# A nanobody against a Planctomycetota nucleotidyltransferase

The starting design is a 116-residue nanobody: EVKLVESGGGLVQPGGSLRLSCAASGSIFRMFYMGWYRQTPGKQRDLVADISIHGSTDYGDSVKGRFTISRDNTKNTVYLQMNSLKPEDTAVYYCYGLSRVGPYYWGQGTQVTVSS

Its target is a nucleotidyltransferase domain-containing protein from Planctomycetota: MVSFDKSVLNKCKAAVKEIVPEAEIYLFGSRARGEAQEFSDYDILIIVDQNADLKLSEKILDQIYPIELETEAMISFVVQNRKEWESPLSRAMPFHKNIKREGIRI

Predicted complex (target, then binder):
Amino acid sequence: MVSFDKSVLNKCKAAVKEIVPEAEIYLFGSRARGEAQEFSDYDILIIVDQNADLKLSEKILDQIYPIELETEAMISFVVQNRKEWESPLSRAMPFHKNIKREGIRI
Amino acid sequence: EVKLVESGGGLVQPGGSLRLSCAASGSIFRMFYMGWYRQTPGKQRDLVADISIHGSTDYGDSVKGRFTISRDNTKNTVYLQMNSLKPEDTAVYYCYGLSRVGPYYWGQGTQVTVSS
């Protein structure tokens, strides 16, 4: 099993914070659980206080893509608005429970 | 615009099987999570099954061992194989998906009725 590379995470954090300085960011998935294979994705949750729409997602993707090229890491992300993330519906979903159980704040 | 299109519901006898499918269209990205909730009238939705983009699954306790969720990432489609169906499985089954952005997407629902 391979661990996660903190350098990749720090680059992701810096890139996201350049667009959304107040973003709350978590690593999740197999790398957060310590179950990652060599080519496993870095799965990143990005919680924001603004509307989480396609335009914001495209800006974030533009900053993440160069990191993938530089590091040869596969990076996937999900952007969620904080009010919706904390809603009763979202808190009941398996994804939210998984983040609460195994997510690593970066 | 993202749409979730469900199919495969219907009427089946106890002990029978059904296979539900749900395809996401209008998305340029694969869904991170796809899954199924069900609702009996007057109750909140209960988790049936959920599967991540990486194949990790979660099941509701009442369906574990009888239902199998799977997905085809190239088609952005999730499947639910339902075996050994019981009258208590009668419900509207809603497909849901979580993509890179936005809230969860929900299908319109498909009725599953298990009755003699």

Every structure and binding outcome here comes from prediction, not measurement. Numbering runs sequentially along each chain, and residues belong to the binder unless marked as the target's.

The nanobody gathers Tyr33, Tyr37, Leu47, Asp50, Tyr96, Leu98, Tyr104 and Trp106 around a hydrophobic patch formed by target Met93, Pro94 and Phe95. Phe32 lies against the target's strands, and His54 reaches target Asp41 and Asp43. CDR3 makes backbone hydrogen bonds to target Ala52, Val79 and Gln80.

Each mutant is built on the best design so far, the incumbent, and compared with it. Its changes carry forward only if it becomes the new incumbent.

## Mutant 1

Q: Tyr96 rests on target Met93, and the Gly102 backbone hydrogen-bonds to target Ala52 and Gln80. Is glycine in place of Tyr96, with valine in place of Gly102, bad news for binding?

A: Yes, very bad news in the prediction. No reliable pose emerges. Losing the ring may uncover the methionine, while valine may crowd the backbone's close approach.

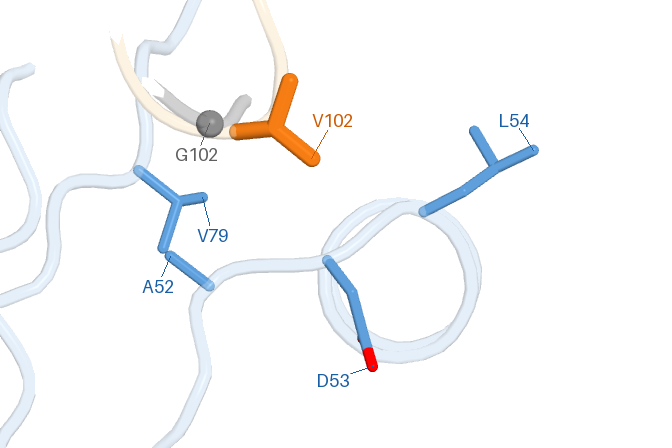
Valine in place of Gly102 near target Ala52 and Val79, with the old residue gray, the new orange and the target's residues blue. In every panel, a dashed line is a polar contact in that particular model; only those that persist from model to model count as bonds in the text.

## Mutant 2

Q: Leu98 sits against target Phe95, and Ser99 grazes target Val78. Were the binder to carry glutamine in place of Leu98 and threonine in place of Ser99, how would it fare?

A: It is predicted to fare far worse than the incumbent. Its placement is uncertain, but a polar amide plausibly suits the target's phenyl ring less than leucine does.

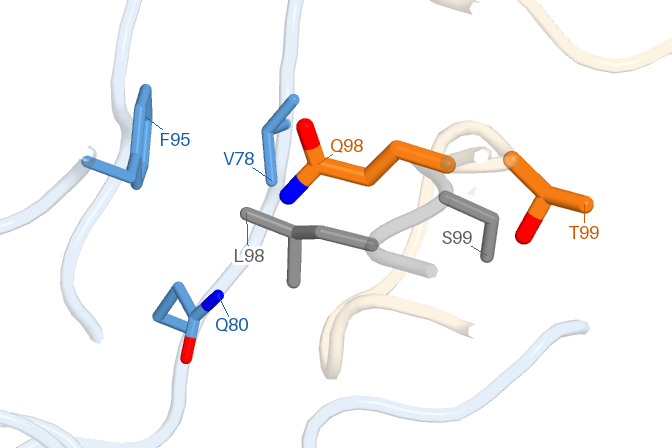
Glutamine in place of Leu98 and threonine in place of Ser99, with target Val78, Gln80 and Phe95.

## Mutant 3

Q: Leu98 meets target Phe95, while Arg100 lies on target Phe77 and pairs its backbone with target Val79. How do tryptophan in place of Leu98 and leucine in place of Arg100 affect recognition?

A: Predicted recognition suffers badly, leaving no dependable pose. Tryptophan may be too bulky here, though the loss of arginine could also matter.

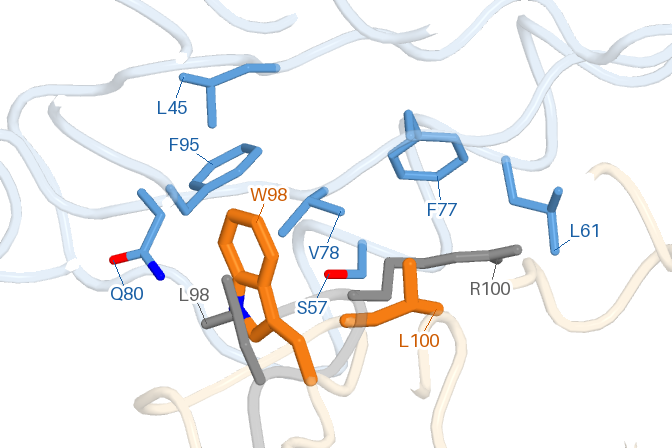
Tryptophan in place of Leu98 and leucine in place of Arg100, with target Phe77, Val78 and Phe95.

## Mutant 4

Q: Phe29 contacts target Leu54, and Asp50 contacts target Pro94. In what direction, if any, would tyrosine in place of Phe29 and glutamine in place of Asp50 move binding?

A: Sharply upward, as computed, and this becomes the incumbent. Both residues keep the same partners, so contacts alone do not explain the gain. Glutamine may avoid burying a charge against proline, while tyrosine retains a ring against leucine. Neither change can be credited alone.

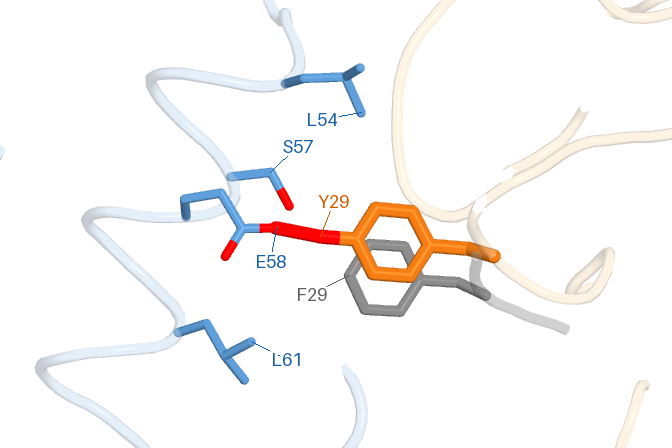
Tyrosine in place of Phe29, with target Leu54, Ser57, Glu58 and Leu61.

## Mutant 5

Q: Phe32 now touches target Phe28, Asp43 and Val78, and Tyr96 touches target Met93. Does tyrosine in place of Phe32, with alanine in place of Tyr96, improve or worsen binding?

A: It greatly worsens predicted binding, and the nanobody cannot be placed with confidence. The added hydroxyl may not fit against the strands, and alanine is probably too short to cover the methionine.

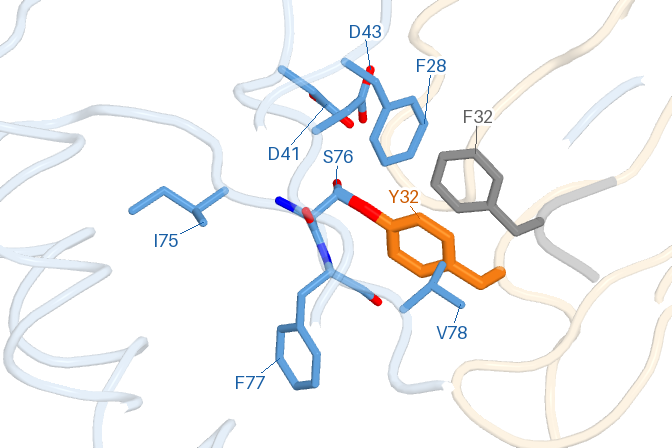
Tyrosine in place of Phe32, with target Phe28, Asp43 and Val78.

## Mutant 6

Q: Tyr33 leans on target Phe95, and the Gly102 backbone bonds to target Gln80. Is the binder improved by isoleucine in place of both Tyr33 and Gly102?

A: It appears not; modelled binding is much worse, with no trustworthy pose. Possible causes are the loss of an aromatic pairing and a branched side chain where the loop may need glycine's compactness.

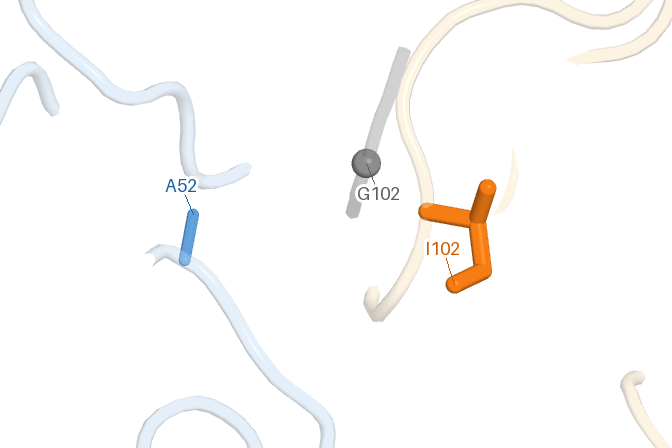
Isoleucine in place of Gly102, with target Ala52.

## Mutant 7

Q: Tyr29 covers target Leu54, and Phe32 meets target Phe28, Asp43 and Val78. Is phenylalanine in place of Tyr29, with histidine in place of Phe32, bad news?

A: Yes, expected binding falls a long way. Phe29 has no stable contact, and His32 touches target Ser76 and Val78. Tyr37 loses a hydrogen bond to the target Ala92 backbone, though it gains contact with target Pro94. The smaller, more polar histidine probably fills its partly hydrophobic site less well.

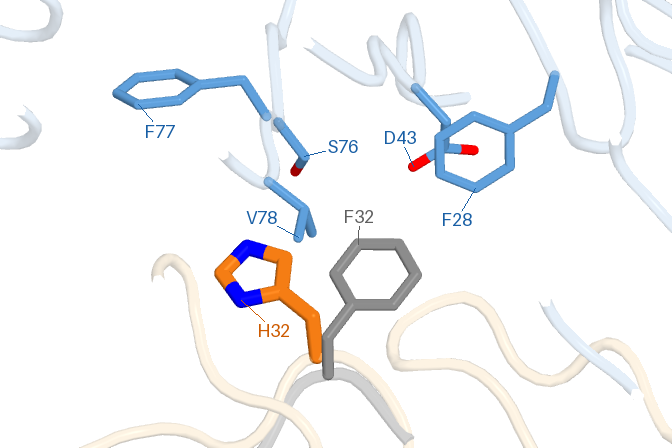
Histidine in place of Phe32, with target Phe28, Ser76 and Val78.

## Mutant 8

Q: Val101 nestles against target Asp53, Ser57 and Val79, and Pro103 brushes target Glu84. How would the binder fare with glycine in place of Val101 and arginine in place of Pro103?

A: Far worse than the incumbent, by prediction. Gly101 only skims its site, and Arg103 finds no lasting partner. The pose shifts, taking Tyr29 off target Leu54 and Tyr33 off target Phe95. Removing both valine's bulk and proline's rigidity may leave CDR3 too loose.

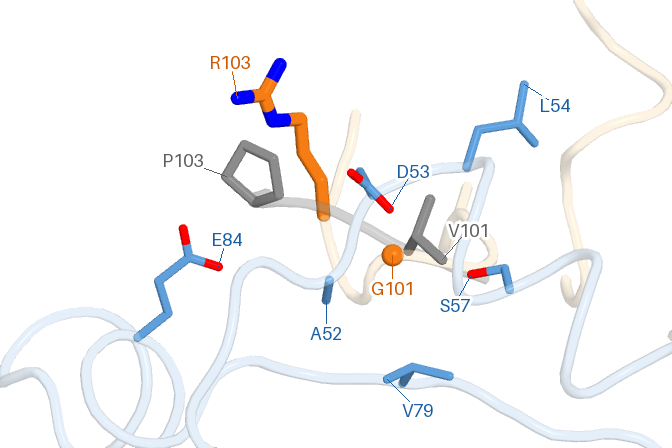
Glycine in place of Val101 and arginine in place of Pro103, with target Asp53, Ser57, Val79 and Glu84.

## Mutant 9

Q: Ile28 lightly touches target Leu54, and Leu98 abuts target Phe95. What do threonine in place of Ile28 and tyrosine in place of Leu98 do to recognition?

A: Computed recognition suffers heavily, and no convincing pose is found. Since Ile28 is peripheral, the likelier cause is tyrosine's long, polar-tipped ring in a space that suits leucine.

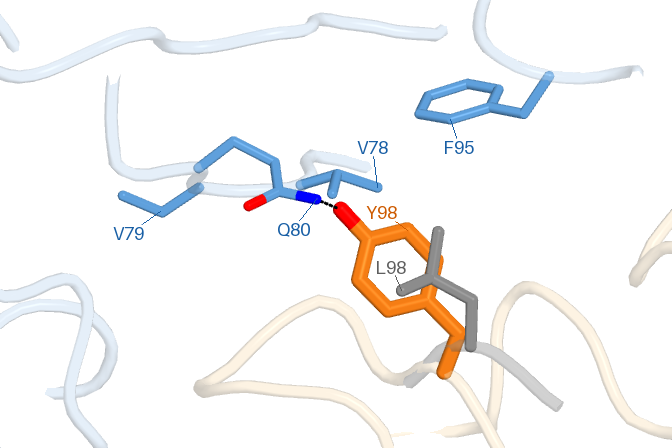
Tyrosine in place of Leu98, with target Val78, Gln80 and Phe95.

## Mutant 10

Q: Ser56 just reaches target Arg33, and Val101 contacts target Asp53, Ser57 and Val79. Which way, if any, would aspartate in place of Ser56 and tryptophan in place of Val101 move binding?

A: Upward in the prediction, making this the incumbent. Trp101 spreads over target Ala52, Asp53, Leu54 and Ser57, although Phe32 leaves target Asp43 and Arg100 leaves target Phe77. Asp56 still only grazes target Arg33. The broad indole may add useful packing and the aspartate some charge attraction, but their shares cannot be separated.

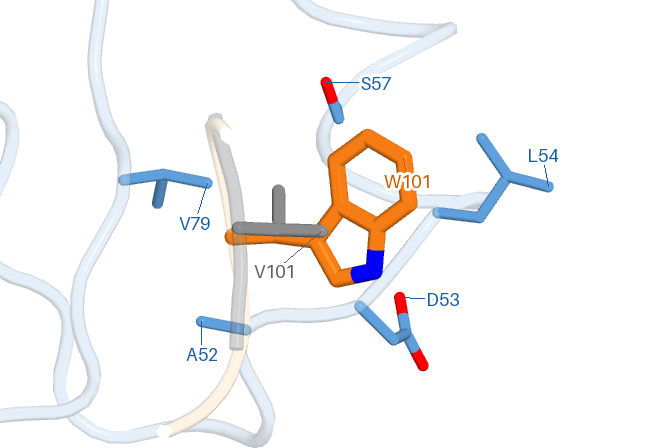
Tryptophan in place of Val101, with target Ala52, Asp53, Leu54 and Ser57.

## Mutant 11

Q: Asp56 brushes target Arg33, and Leu98 rests on target Phe95. Does glutamate in place of Asp56, with arginine in place of Leu98, improve or worsen binding?

A: It worsens modelled binding severely, and the pose is unresolved. Glutamate preserves the charge at a marginal contact, so suspicion falls mainly on arginine bringing a charge into a hydrophobic site.

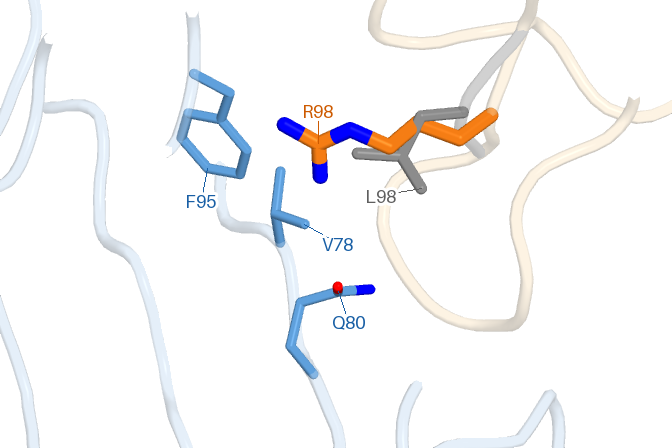
Arginine in place of Leu98, with the mutant laid onto the incumbent's pose beside target Val78, Gln80 and Phe95.

## Mutant 12

Q: Trp101 covers target Ala52, Asp53, Leu54 and Ser57, and Tyr104 lies on target Met93. Is the binder improved by valine in place of Trp101 and proline in place of Tyr104?

A: It appears not; predicted binding drops steeply. Val101 keeps only target Ala52, Pro104 meets target Phe95 instead of the methionine, and Phe32 loses target Phe28. New contacts elsewhere apparently cannot make up for two large aromatic surfaces, and proline may also distort the loop.

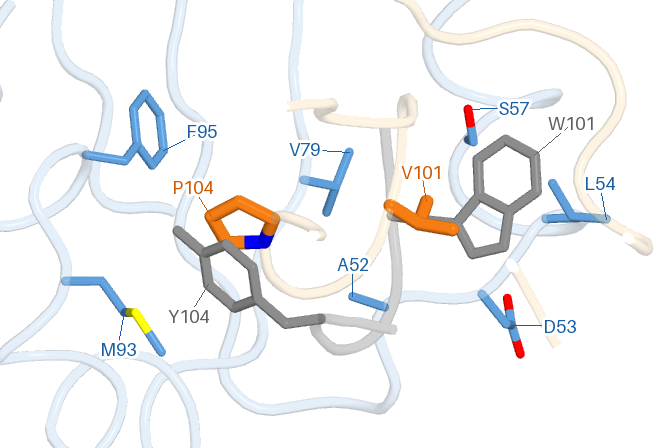
Valine in place of Trp101 and proline in place of Tyr104, with target Ala52, Leu54, Met93 and Phe95.

## Mutant 13

Q: His54 touches target Asp41 and hydrogen-bonds to target Asp43, while Tyr96 contacts target Met93. Is arginine in place of His54, with phenylalanine in place of Tyr96, bad news?

A: Yes, computed binding is far poorer. Yet Arg54 forms salt bridges with both aspartates, and Phe96 stays on the methionine, so the contacts do not explain the loss. Stripping water from the charged groups may cost more than the bridges return, or the tyrosine hydroxyl may matter.

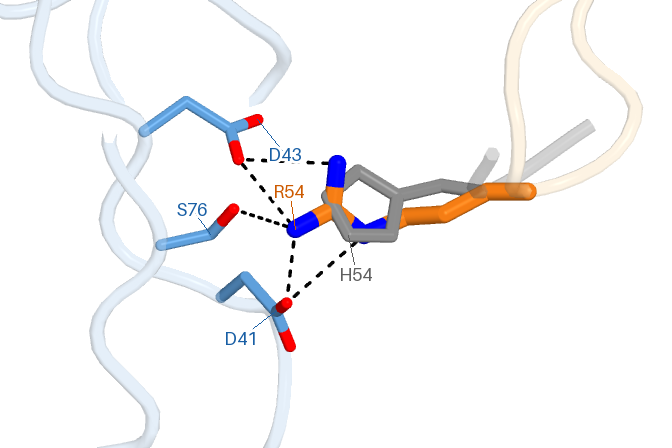
Arginine in place of His54, with target Asp41, Asp43 and Ser76.

## Mutant 14

Q: Tyr29 lies against target Leu54, and Leu98 against target Phe95. Were the binder to carry proline in place of Tyr29 and phenylalanine in place of Leu98, how would it fare?

A: It is expected to fall far below the incumbent. Pro29 makes no consistent contact, while Phe98 keeps target Phe95. The hydrogen bonds from Tyr37 to target Ala92 and from His54 to target Asp43 disappear. Proline may reshape CDR1, or the larger ring may nudge the surfaces apart.

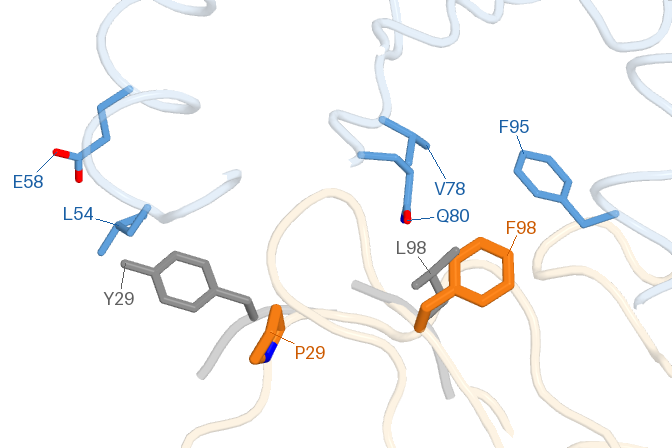
Proline in place of Tyr29 and phenylalanine in place of Leu98, with target Leu54 and Phe95.

## Mutant 15

Q: Asp56 and Pro103 make glancing contact with target Arg33 and Glu84, respectively. How do glutamine in place of Asp56 and glutamate in place of Pro103 affect recognition?

A: Predicted recognition suffers. Gln56 skims target Ser40 and Asp41, and Glu103 has no stable partner. The pose shifts: Phe32 gains contacts, but Tyr29 leaves target Leu54 and Tyr37 leaves target Ala92 and Met93. Proline may matter more for loop shape than for direct contact.

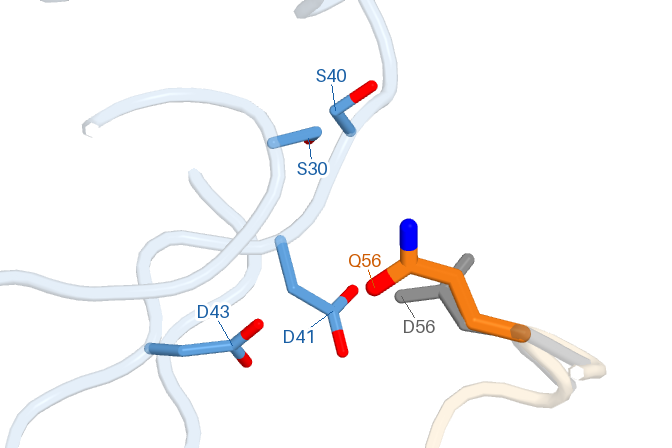
Glutamine in place of Asp56, with the incumbent laid onto the new pose beside target Ser40 and Asp41.

## Mutant 16

Q: His54 engages target Asp41 and Asp43, and Pro103 grazes target Glu84. In what direction, if any, would arginine in place of His54 and aspartate in place of Pro103 move binding?

A: Far downward, as modelled. Arg54 touches target Met74 and forms salt bridges with target Asp41 and Glu68, while Asp103 holds no steady contact. Tyr29, Tyr37 and Gln50 lose their links to target Leu54, Ala92 and Pro94, respectively. The new bridges seem not to repay those losses.

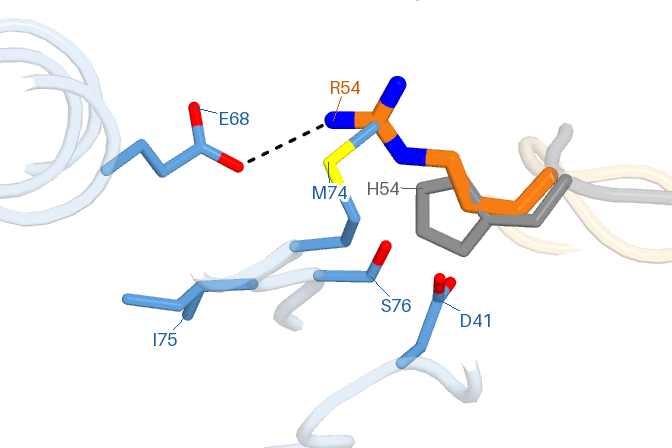
Arginine in place of His54, with the incumbent laid onto the new pose beside target Asp41, Glu68 and Met74.

## What this target wants

The best design is mutant 10: EVKLVESGGGLVQPGGSLRLSCAASGSIYRMFYMGWYRQTPGKQRDLVAQISIHGDTDYGDSVKGRFTISRDNTKNTVYLQMNSLKPEDTAVYYCYGLSRWGPYYWGQGTQVTVSS

It carries Tyr29, Gln50, Asp56 and Trp101, has a confidently modelled interface, and is predicted to bind far better than the start.

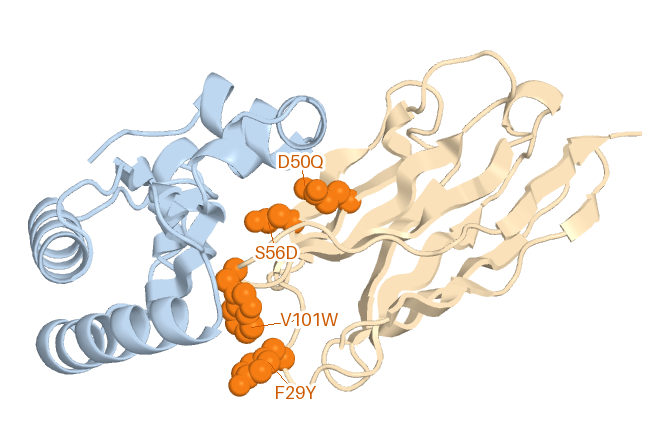
The whole final complex, target pale blue and binder pale orange, with side chains that differ from the start as orange spheres.

Because the changes come in pairs, preferences at single positions are inferences. Around target Met93, the predictions favor aromatic side chains: Tyr37, Tyr96, Tyr104 and Trp106. They favor Tyr33 and a medium-sized aliphatic Leu98 against target Phe95, and Leu47 and neutral Gln50 against target Pro94, where Asp58 also sits and hydrogen-bonds to target Asn98.

Near target Leu54, they favor the broad rings of Tyr29 and Trp101. Phe32 suits target Phe28 and Val78, His54 suits target Asp41 and Asp43, and aspartate is acceptable at the peripheral position 56. CDR3 appears to need its backbone hydrogen bonds at Arg100 and Gly102, with Pro103 perhaps holding its shape.

The predictions argue against polar, charged or aromatic replacements for Leu98, branched residues at 102, charged residues at 103, and shrinking the interface aromatics. They also disfavor designs with arginine at 54, despite its salt bridges.